Side-chain substitutions in a minibinder against maleylacetoacetate isomerase

The target, maleylacetoacetate isomerase from Bursaphelenchus xylophilus: MSEPILYSYWHSSCAWRVRIALGLKKIKYQQVHKDLVKDEQCEQKYLDLNPAGYVPVFIHNDHVIPESLAILEYIDEVYPQEPKLIYGDAAQKALIRSLALVIITNIQPFQNFRVTSKHSDDPVKQHDFTKFFIERGFETLEKRLQKTAGKFAVGDQLSLADVCIPPQVHWAGRHHVDMSQYPTIQKINDELSKIPEFIAADEKHQPDTPEEKKY

The starting binder, 93 residues long: GFDFDFDNIDLDDIDYDKLTAKDLKDLLKNIKPSERPKLGEIILRFASKHTKGDPEVLEFLEYIMENHPPSEFDTQQMMMLKRFKKKVKRNLQ

Co-folded model of the target and the binder:
Amino acid sequence: MSEPILYSYWHSSCAWRVRIALGLKKIKYQQVHKDLVKDEQCEQKYLDLNPAGYVPVFIHNDHVIPESLAILEYIDEVYPQEPKLIYGDAAQKALIRSLALVIITNIQPFQNFRVTSKHSDDPVKQHDFTKFFIERGFETLEKRLQKTAGKFAVGDQLSLADVCIPPQVHWAGRHHVDMSQYPTIQKINDELSKIPEFIAADEKHQPDTPEEKKY
Amino acid sequence: GFDFDFDNIDLDDIDYDKLTAKDLKDLLKNIKPSERPKLGEIILRFASKHTKGDPEVLEFLEYIMENHPPSEFDTQQMMMLKRFKKKVKRNLQ
């Protein structure tokens, strides 16, 4: 059995989610990097693997799995050791997924350059567009987390929702979102940022992180 | 040359039509590390407004892209610059 492979880019929020999950499960994996500035995800060899031309892609036992949510669910199923990321009865699993999906479907797609460049070529308009969707999604997420959160997004146990939060809070910072408007999200992110597996997965600690961005 | 007060400048008040690629190269030579992010934003807005096929603009954008990405640009900003460079190159041909 070969080591699983993650096609990744240090500055990809979606790849970051997968790195967190693999770290939490303590899975050794090989990273294969695609430099998105150089359009390496658009090379024909990569498009044969993932015709959408996005990272991440996860390869495990000859299965080629695109889409970070599908990858995260696959990892949680095939590596059943603690922590489980999707747990409880059907209603609790639905709750966990629905919290993660606010970020995955209602916020992150509007950060993709392929989307923002279709909106406008003006950098100010691209920024305003992305910031609007981050703020709208965080308004929703904040209100929901006020009812579900303890130490983490759902009580005191890590879940899929927590895996999605630090990459999204980082992107909010890049767009100058005022996080004082979202104190529950901020509190959860502060707790997650202390966890070694979350630190190890962040954009500063990847093999392809540019030297000037490493800390 | 241009001499911006980076601590107090409003980026919306800059006349990007009067800036040149040479002005921005000169600013880069003398820029303090703390000012690099704001100069990066100025360069990005300059590039967005100068896609009409000026050979000096193309040379400048190639210089920026080849010198690595500079620490003042994130990945999304670099992707924007690459798109603007492609437009300038297309409009020269």

The site includes target F113, P123 and V124, the acidic D39 and D121, and a stretch around Y9, H11 and V37. The binder meets it with helix 2 (L44, R45, S48), a loop (S71, D74) and helix 4 (T75 to K87). All structures and outcomes here are computed, not measured. Every substitution is in the binder, and each mutant is built from and compared with the reference, the best design so far.

Do M to I at position 78 and M to I at position 80 improve or worsen binding? Prediction: They worsen it greatly, leaving no reliable pose. In the reference, M78 rests on target V37, and M80 on target F113, P123 and Q126. Short, branched isoleucine may not reproduce methionine's flexible reach, though either substitution could be responsible.

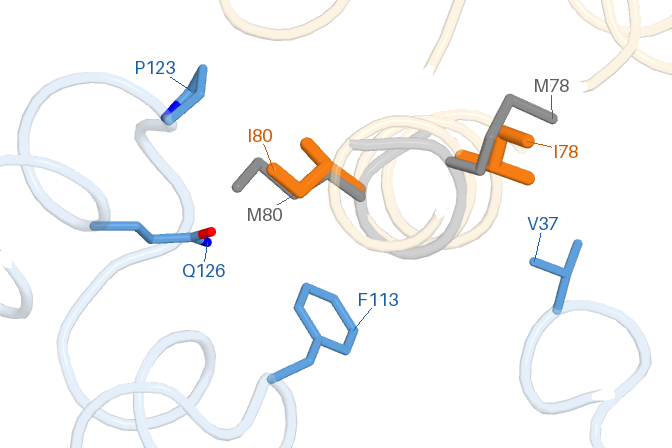
M to I at positions 78 and 80 near target V37, F113, P123 and Q126, with old side chains gray, new ones orange and target residues blue. Only one of the repeated predictions is pictured each time, with dashes for its possible hydrogen bonds; the discussion ignores those that don't recur across predictions.

A colleague expects weaker binding from L to Y at position 44 with M to K at position 80. Is that so? Prediction: Yes, much weaker, with no dependable pose. Both original side chains touch target P123. A larger ring and a charged amine plausibly suit this nonpolar contact poorly.

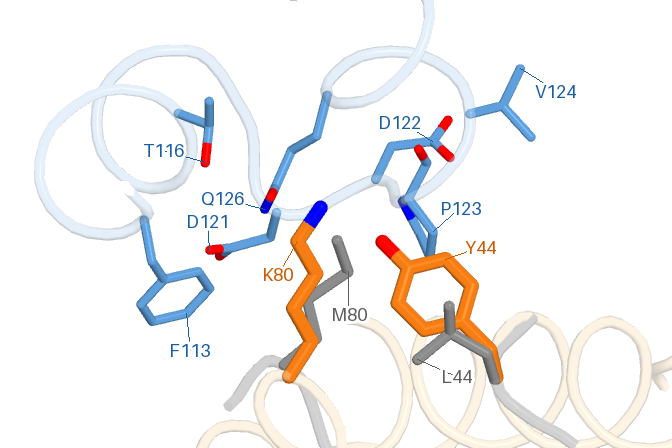
L to Y at position 44 and M to K at position 80, laid onto the reference pose near target F113, P123 and Q126.

Would S to M at position 48 and M to F at position 79 compromise the binder's hold? Prediction: Yes, severely; the binder cannot be placed with confidence. S48 lies against target P123, and M79 against target L36 and F113. Both replacements add bulk, and crowding is one possible explanation.

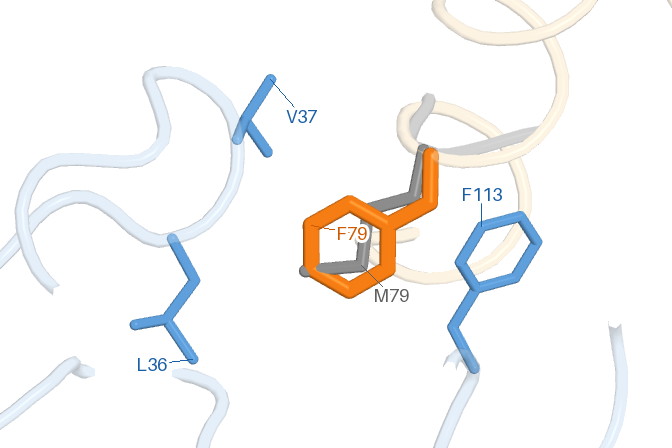
M to F at position 79, with target L36, V37 and F113.

What are H to F at position 68, M to Q at position 80 and F to L at position 84 likely to do to binding? Prediction: Diminish it. Loop position 68 has no steady contact either way. Q80 keeps target F113 and hydrogen bonds to target Q126 and the D121 backbone, but binder positions 44, 48, 80 and 84 all lose target P123. The new polar bonds apparently cannot repay that lost packing.

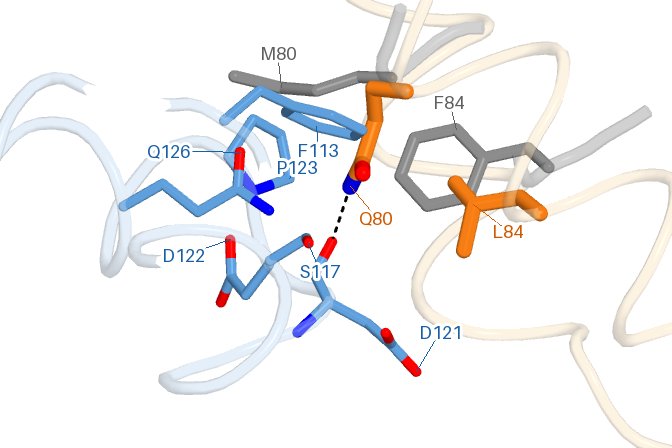
M to Q at position 80 and F to L at position 84, with target F113, D121, P123 and Q126.

Should R to P at position 45, S to A at position 48 and S to D at position 71 be adopted? Prediction: No; they badly undermine binding, and the pose becomes uncertain. R45 touches target V124, S48 touches target P123, and the S71 backbone bonds to target K213. Proline may disrupt helix 2, although its effect is not isolated.

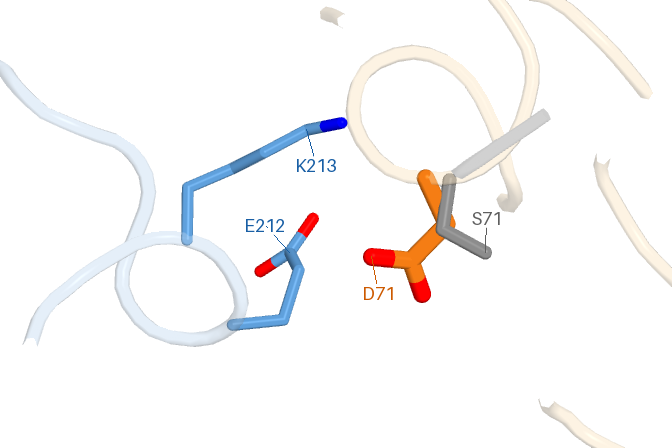
S to D at position 71, with target E212 and K213.

Do P to A at position 37, M to L at position 79 and R to N at position 83 help or hurt binding? Prediction: Neither; they look neutral, and the reference stays. Binder position 37 makes no steady contact before or after. L79 gives up target L36, but both it and N83 still touch target F113, which may be enough.

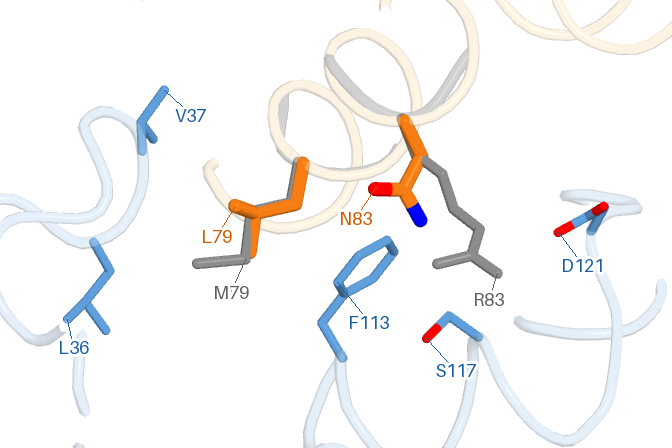
M to L at position 79 and R to N at position 83, with target L36, F113 and S117.

Is it true that L to Y at position 44, H to R at position 68 and K to E at position 87 make a poorer binder? Prediction: Yes, far poorer, with no trustworthy pose. H68 has no steady contact to lose, but L44 touches target P123 and K87 forms a salt bridge with target D121. Glutamate would probably turn that attraction into repulsion.

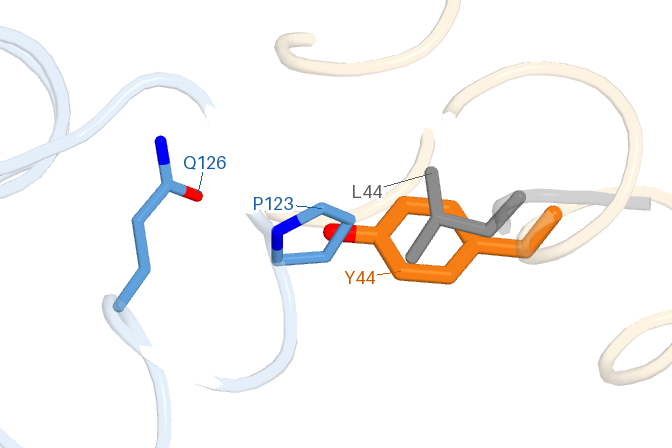
L to Y at position 44, with target P123 and Q126.

Would S to Y at position 48 and M to L at position 79 loosen the hold? Prediction: Unlikely; the hold should tighten, and this mutant becomes the reference. Serine reaches only target P123, whereas Y48 spreads across target D121, D122 and P123. L79 keeps target F113 and loses L36. The ring's broad face is a plausible source of the gain, though the substitutions come as a pair.

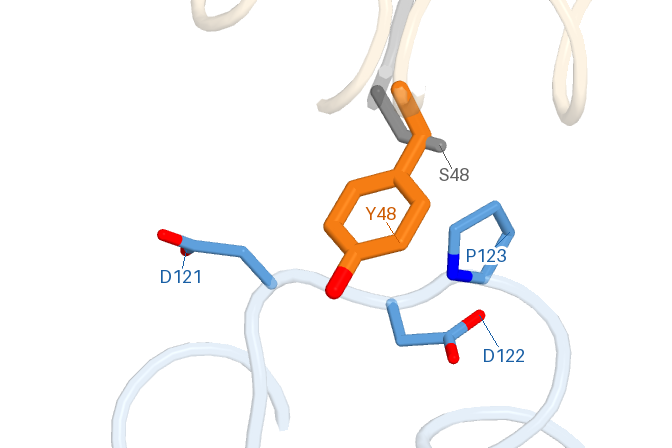
S to Y at position 48, with target D121, D122 and P123.

What happens to binding with Y to W at position 48, F to V at position 84 and K to Q at position 87? Prediction: It weakens. W48 covers the same target residues as tyrosine. However, V84 loses phenylalanine's light touch on target D121 and P123, and uncharged Q87 loses the D121 salt bridge. These helix 4 losses seem the likelier cause.

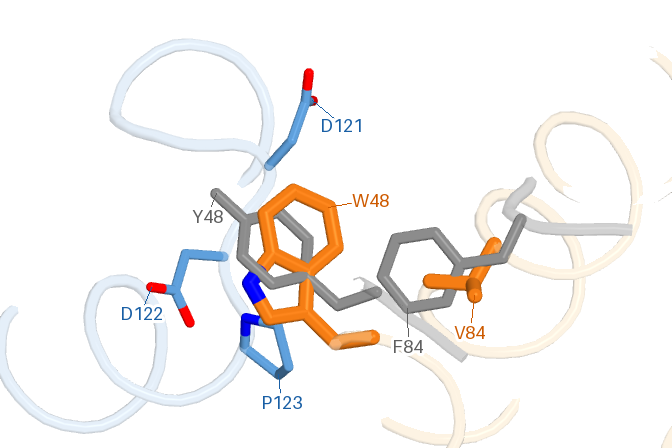
Y to W at position 48 and F to V at position 84, with target D121, D122 and P123.

Are L to K at position 44, Y to E at position 48 and M to L at position 78 worth keeping? Prediction: No; binding falls sharply, and no convincing pose remains. L44 and Y48 cover target P123, while M78 touches target V37. Two charges replace that cover, and E48 would probably be repelled by target D121 and D122.

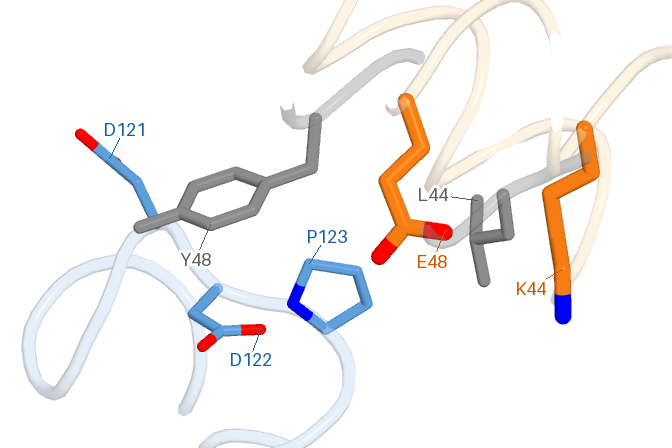
L to K at position 44 and Y to E at position 48, with target D121, D122 and P123.

Do R to F at position 45, Q to Y at position 76 and K to D at position 82 improve or worsen binding? Prediction: They worsen it. F45 adds target P123 to its V124 contact. Y76 gains packing and hydrogen bonds with target T116 and Q126, but drops glutamine's bond to the target Q111 backbone. D82 loses lysine's bond to the target V37 backbone and puts like charge beside target D39, a former salt bridge partner. That repulsion may outweigh the gains, even though binder K86 now pairs with D39.

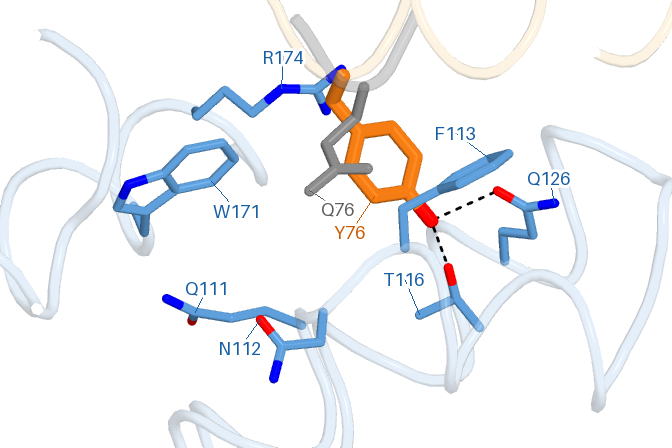
Q to Y at position 76, with target Q111, F113, T116, Q126 and W171.

My colleague thinks R to Q at position 83 with K to R at position 87 weakens binding. Does it? Prediction: No, binding is comparable, and the reference stands. Q83 loses arginine's hydrogen bond to target S117 and salt bridge to target D121. R87 preserves its own position's bridge to D121 and adds packing there, perhaps compensating.

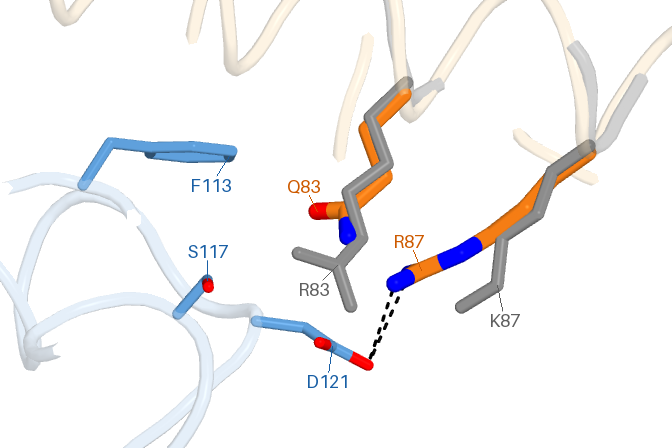
R to Q at position 83 and K to R at position 87, with target F113, S117 and D121.

Would P to W at position 70 and Q to N at position 76 compromise the hold? Prediction: Unlikely; it should strengthen, making this the new reference. Loop residue P70 only grazes target E212 and K213. W70 nestles against target W10, V37, P210 and K213, and its backbone bonds to E212 and K213. The shorter N76 loses target W171 but keeps F113 and the Q111 backbone bond. The large indole probably supplies a new anchor, though it is not tested alone.

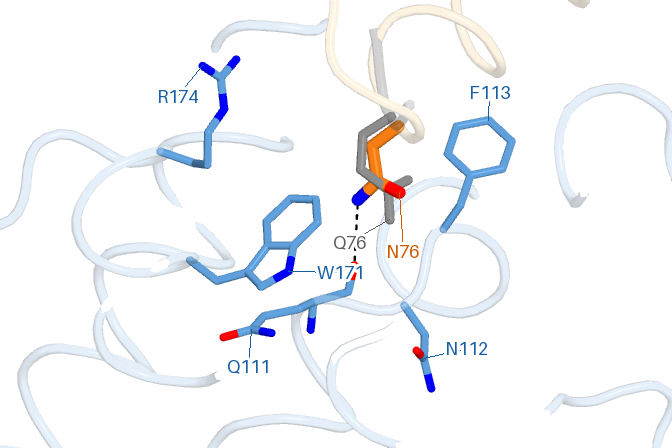
Q to N at position 76, with target Q111, F113 and W171.

What are Y to E at position 48, M to Y at position 80 and R to Y at position 83 likely to do to binding? Prediction: Diminish it greatly, leaving the pose unresolved. Y48 covers target D121 to P123, M80 touches target F113, P123 and Q126, and R83 touches F113 and bonds to target S117. Glutamate again faces acidic neighbours, and two new rings may crowd F113.

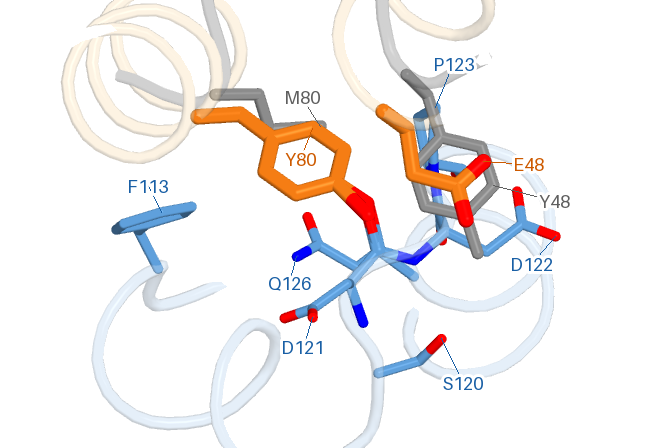
Y to E at position 48 and M to Y at position 80, with target F113, D121, D122 and P123.

Should E to K at position 41, F to Q at position 73 and F to M at position 84 go forward? Prediction: No; they undermine binding heavily. K41 keeps the hydrogen bond to target H176, Q73 turns a faint contact with target K213 into a backbone bond, and M84 rests on target P123, which phenylalanine only brushes. Elsewhere, binder D74 loses target W171 and binder Q77 loses target R174. These modest shifts do not explain so large a drop.

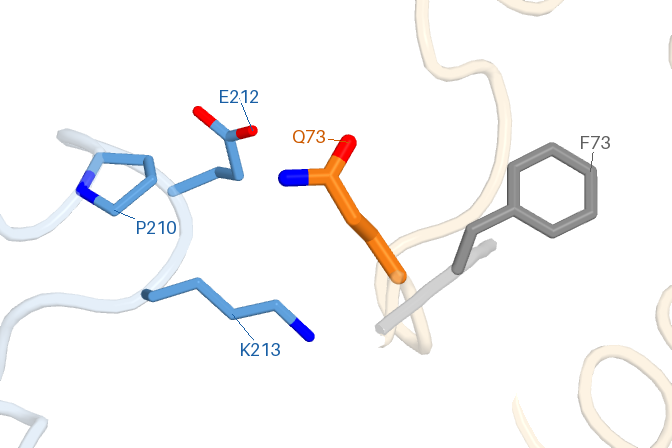
F to Q at position 73, with target P210, E212 and K213.

Do M to K at position 80 and K to F at position 82 help or hurt binding? Prediction: They hurt it greatly. K80 keeps target F113 and bonds to Q126, but leaves P123. F82 merely skims target V37, forfeiting the bond to its backbone and the salt bridge to target D39. Charge seems to be removed where it helps and added where nonpolar packing serves better.

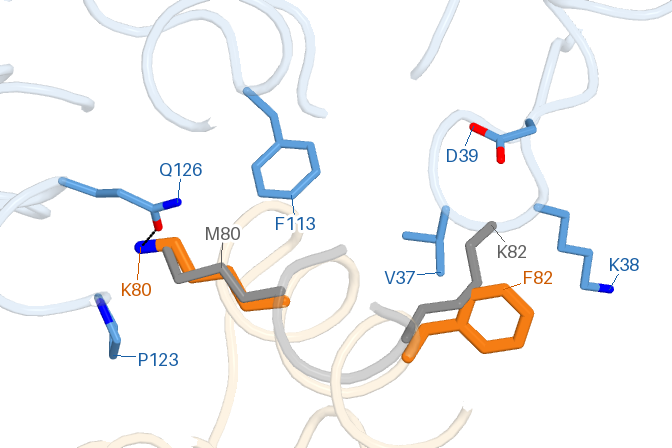
M to K at position 80 and K to F at position 82, with target V37, D39, F113, P123 and Q126.

Is binding poorer, as a colleague suspects, with E to D at position 35, E to F at position 72 and M to L at position 78? Prediction: No, it is stronger, and this mutant becomes the reference. Positions 35 and 72 have no steady target contact before or after, and L78 touches target V37 as methionine does. Binder D74 and Q77 even lose target W171 and R174, respectively. The contacts leave the gain unexplained.

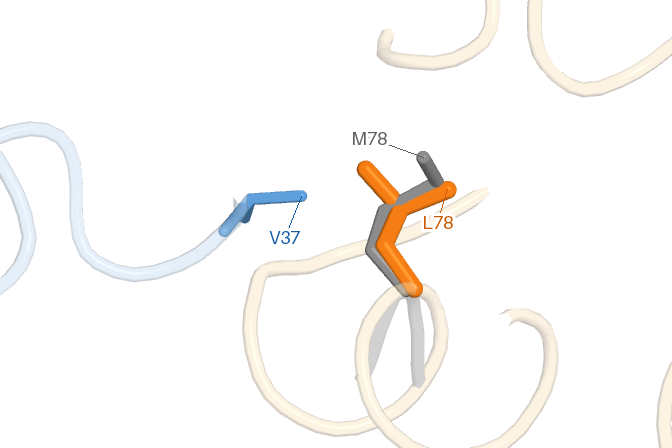
M to L at position 78, with target V37.

Would Y to H at position 48 and S to N at position 71 loosen the hold? Prediction: Unlikely; it stays about the same, so the reference is retained. H48 still covers target D121, D122 and P123, suggesting that a smaller ring can serve. N71 sits more fully against target E212 than serine does, while binder F73 loses its backbone bond to target K213.

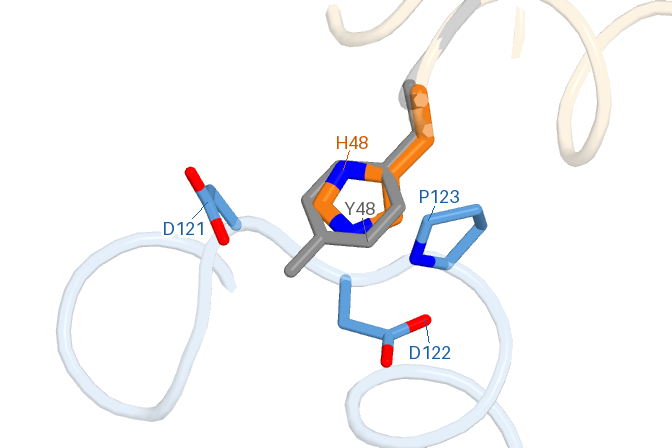
Y to H at position 48, with target D121, D122 and P123.

The best design overall is predicted to bind far better than the start, with a confidently modelled interface. It carries D35, Y48, W70, F72, N76, L78 and L79.

Its sequence: GFDFDFDNIDLDDIDYDKLTAKDLKDLLKNIKPSDRPKLGEIILRFAYKHTKGDPEVLEFLEYIMENHPWSFFDTNQLLMLKRFKKKVKRNLQ

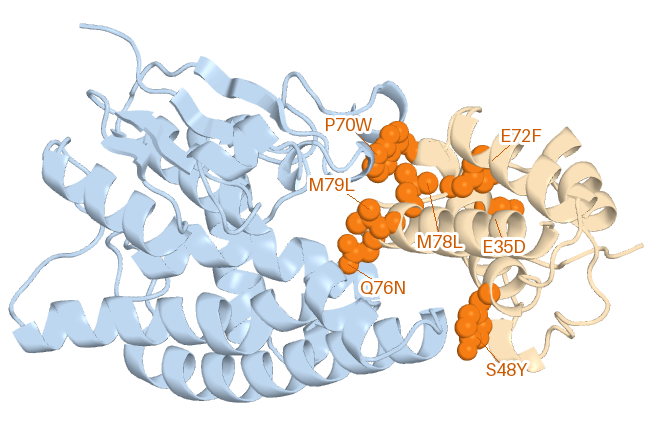
The whole final complex, with the target pale blue, the binder pale orange and side chains that differ from the start as orange spheres.

Because the substitutions come in groups, preferences at single positions remain inferences. The predictions favor covering target P123 with binder L44, M80, F84 and a ring at position 48, tyrosine or histidine. They favor tryptophan at binder position 70 against target W10, V37 and P210, and accept leucines at 78 and 79 against target V37 and F113. Around this packing, the favored design keeps binder K82 paired with target D39, a positive side chain at 87 with target D121, and D74 with target R174. Binder T75 bonds to target Y9 and H11, and an amide at 76 to the target Q111 backbone. Positions 71 and 83 tolerate some polar alternatives. The predictions argue against acidic side chains at binder positions 48, 82 and 87, proline at 45, and replacing L44, M80 or F84, since every mutant that does so fares worse.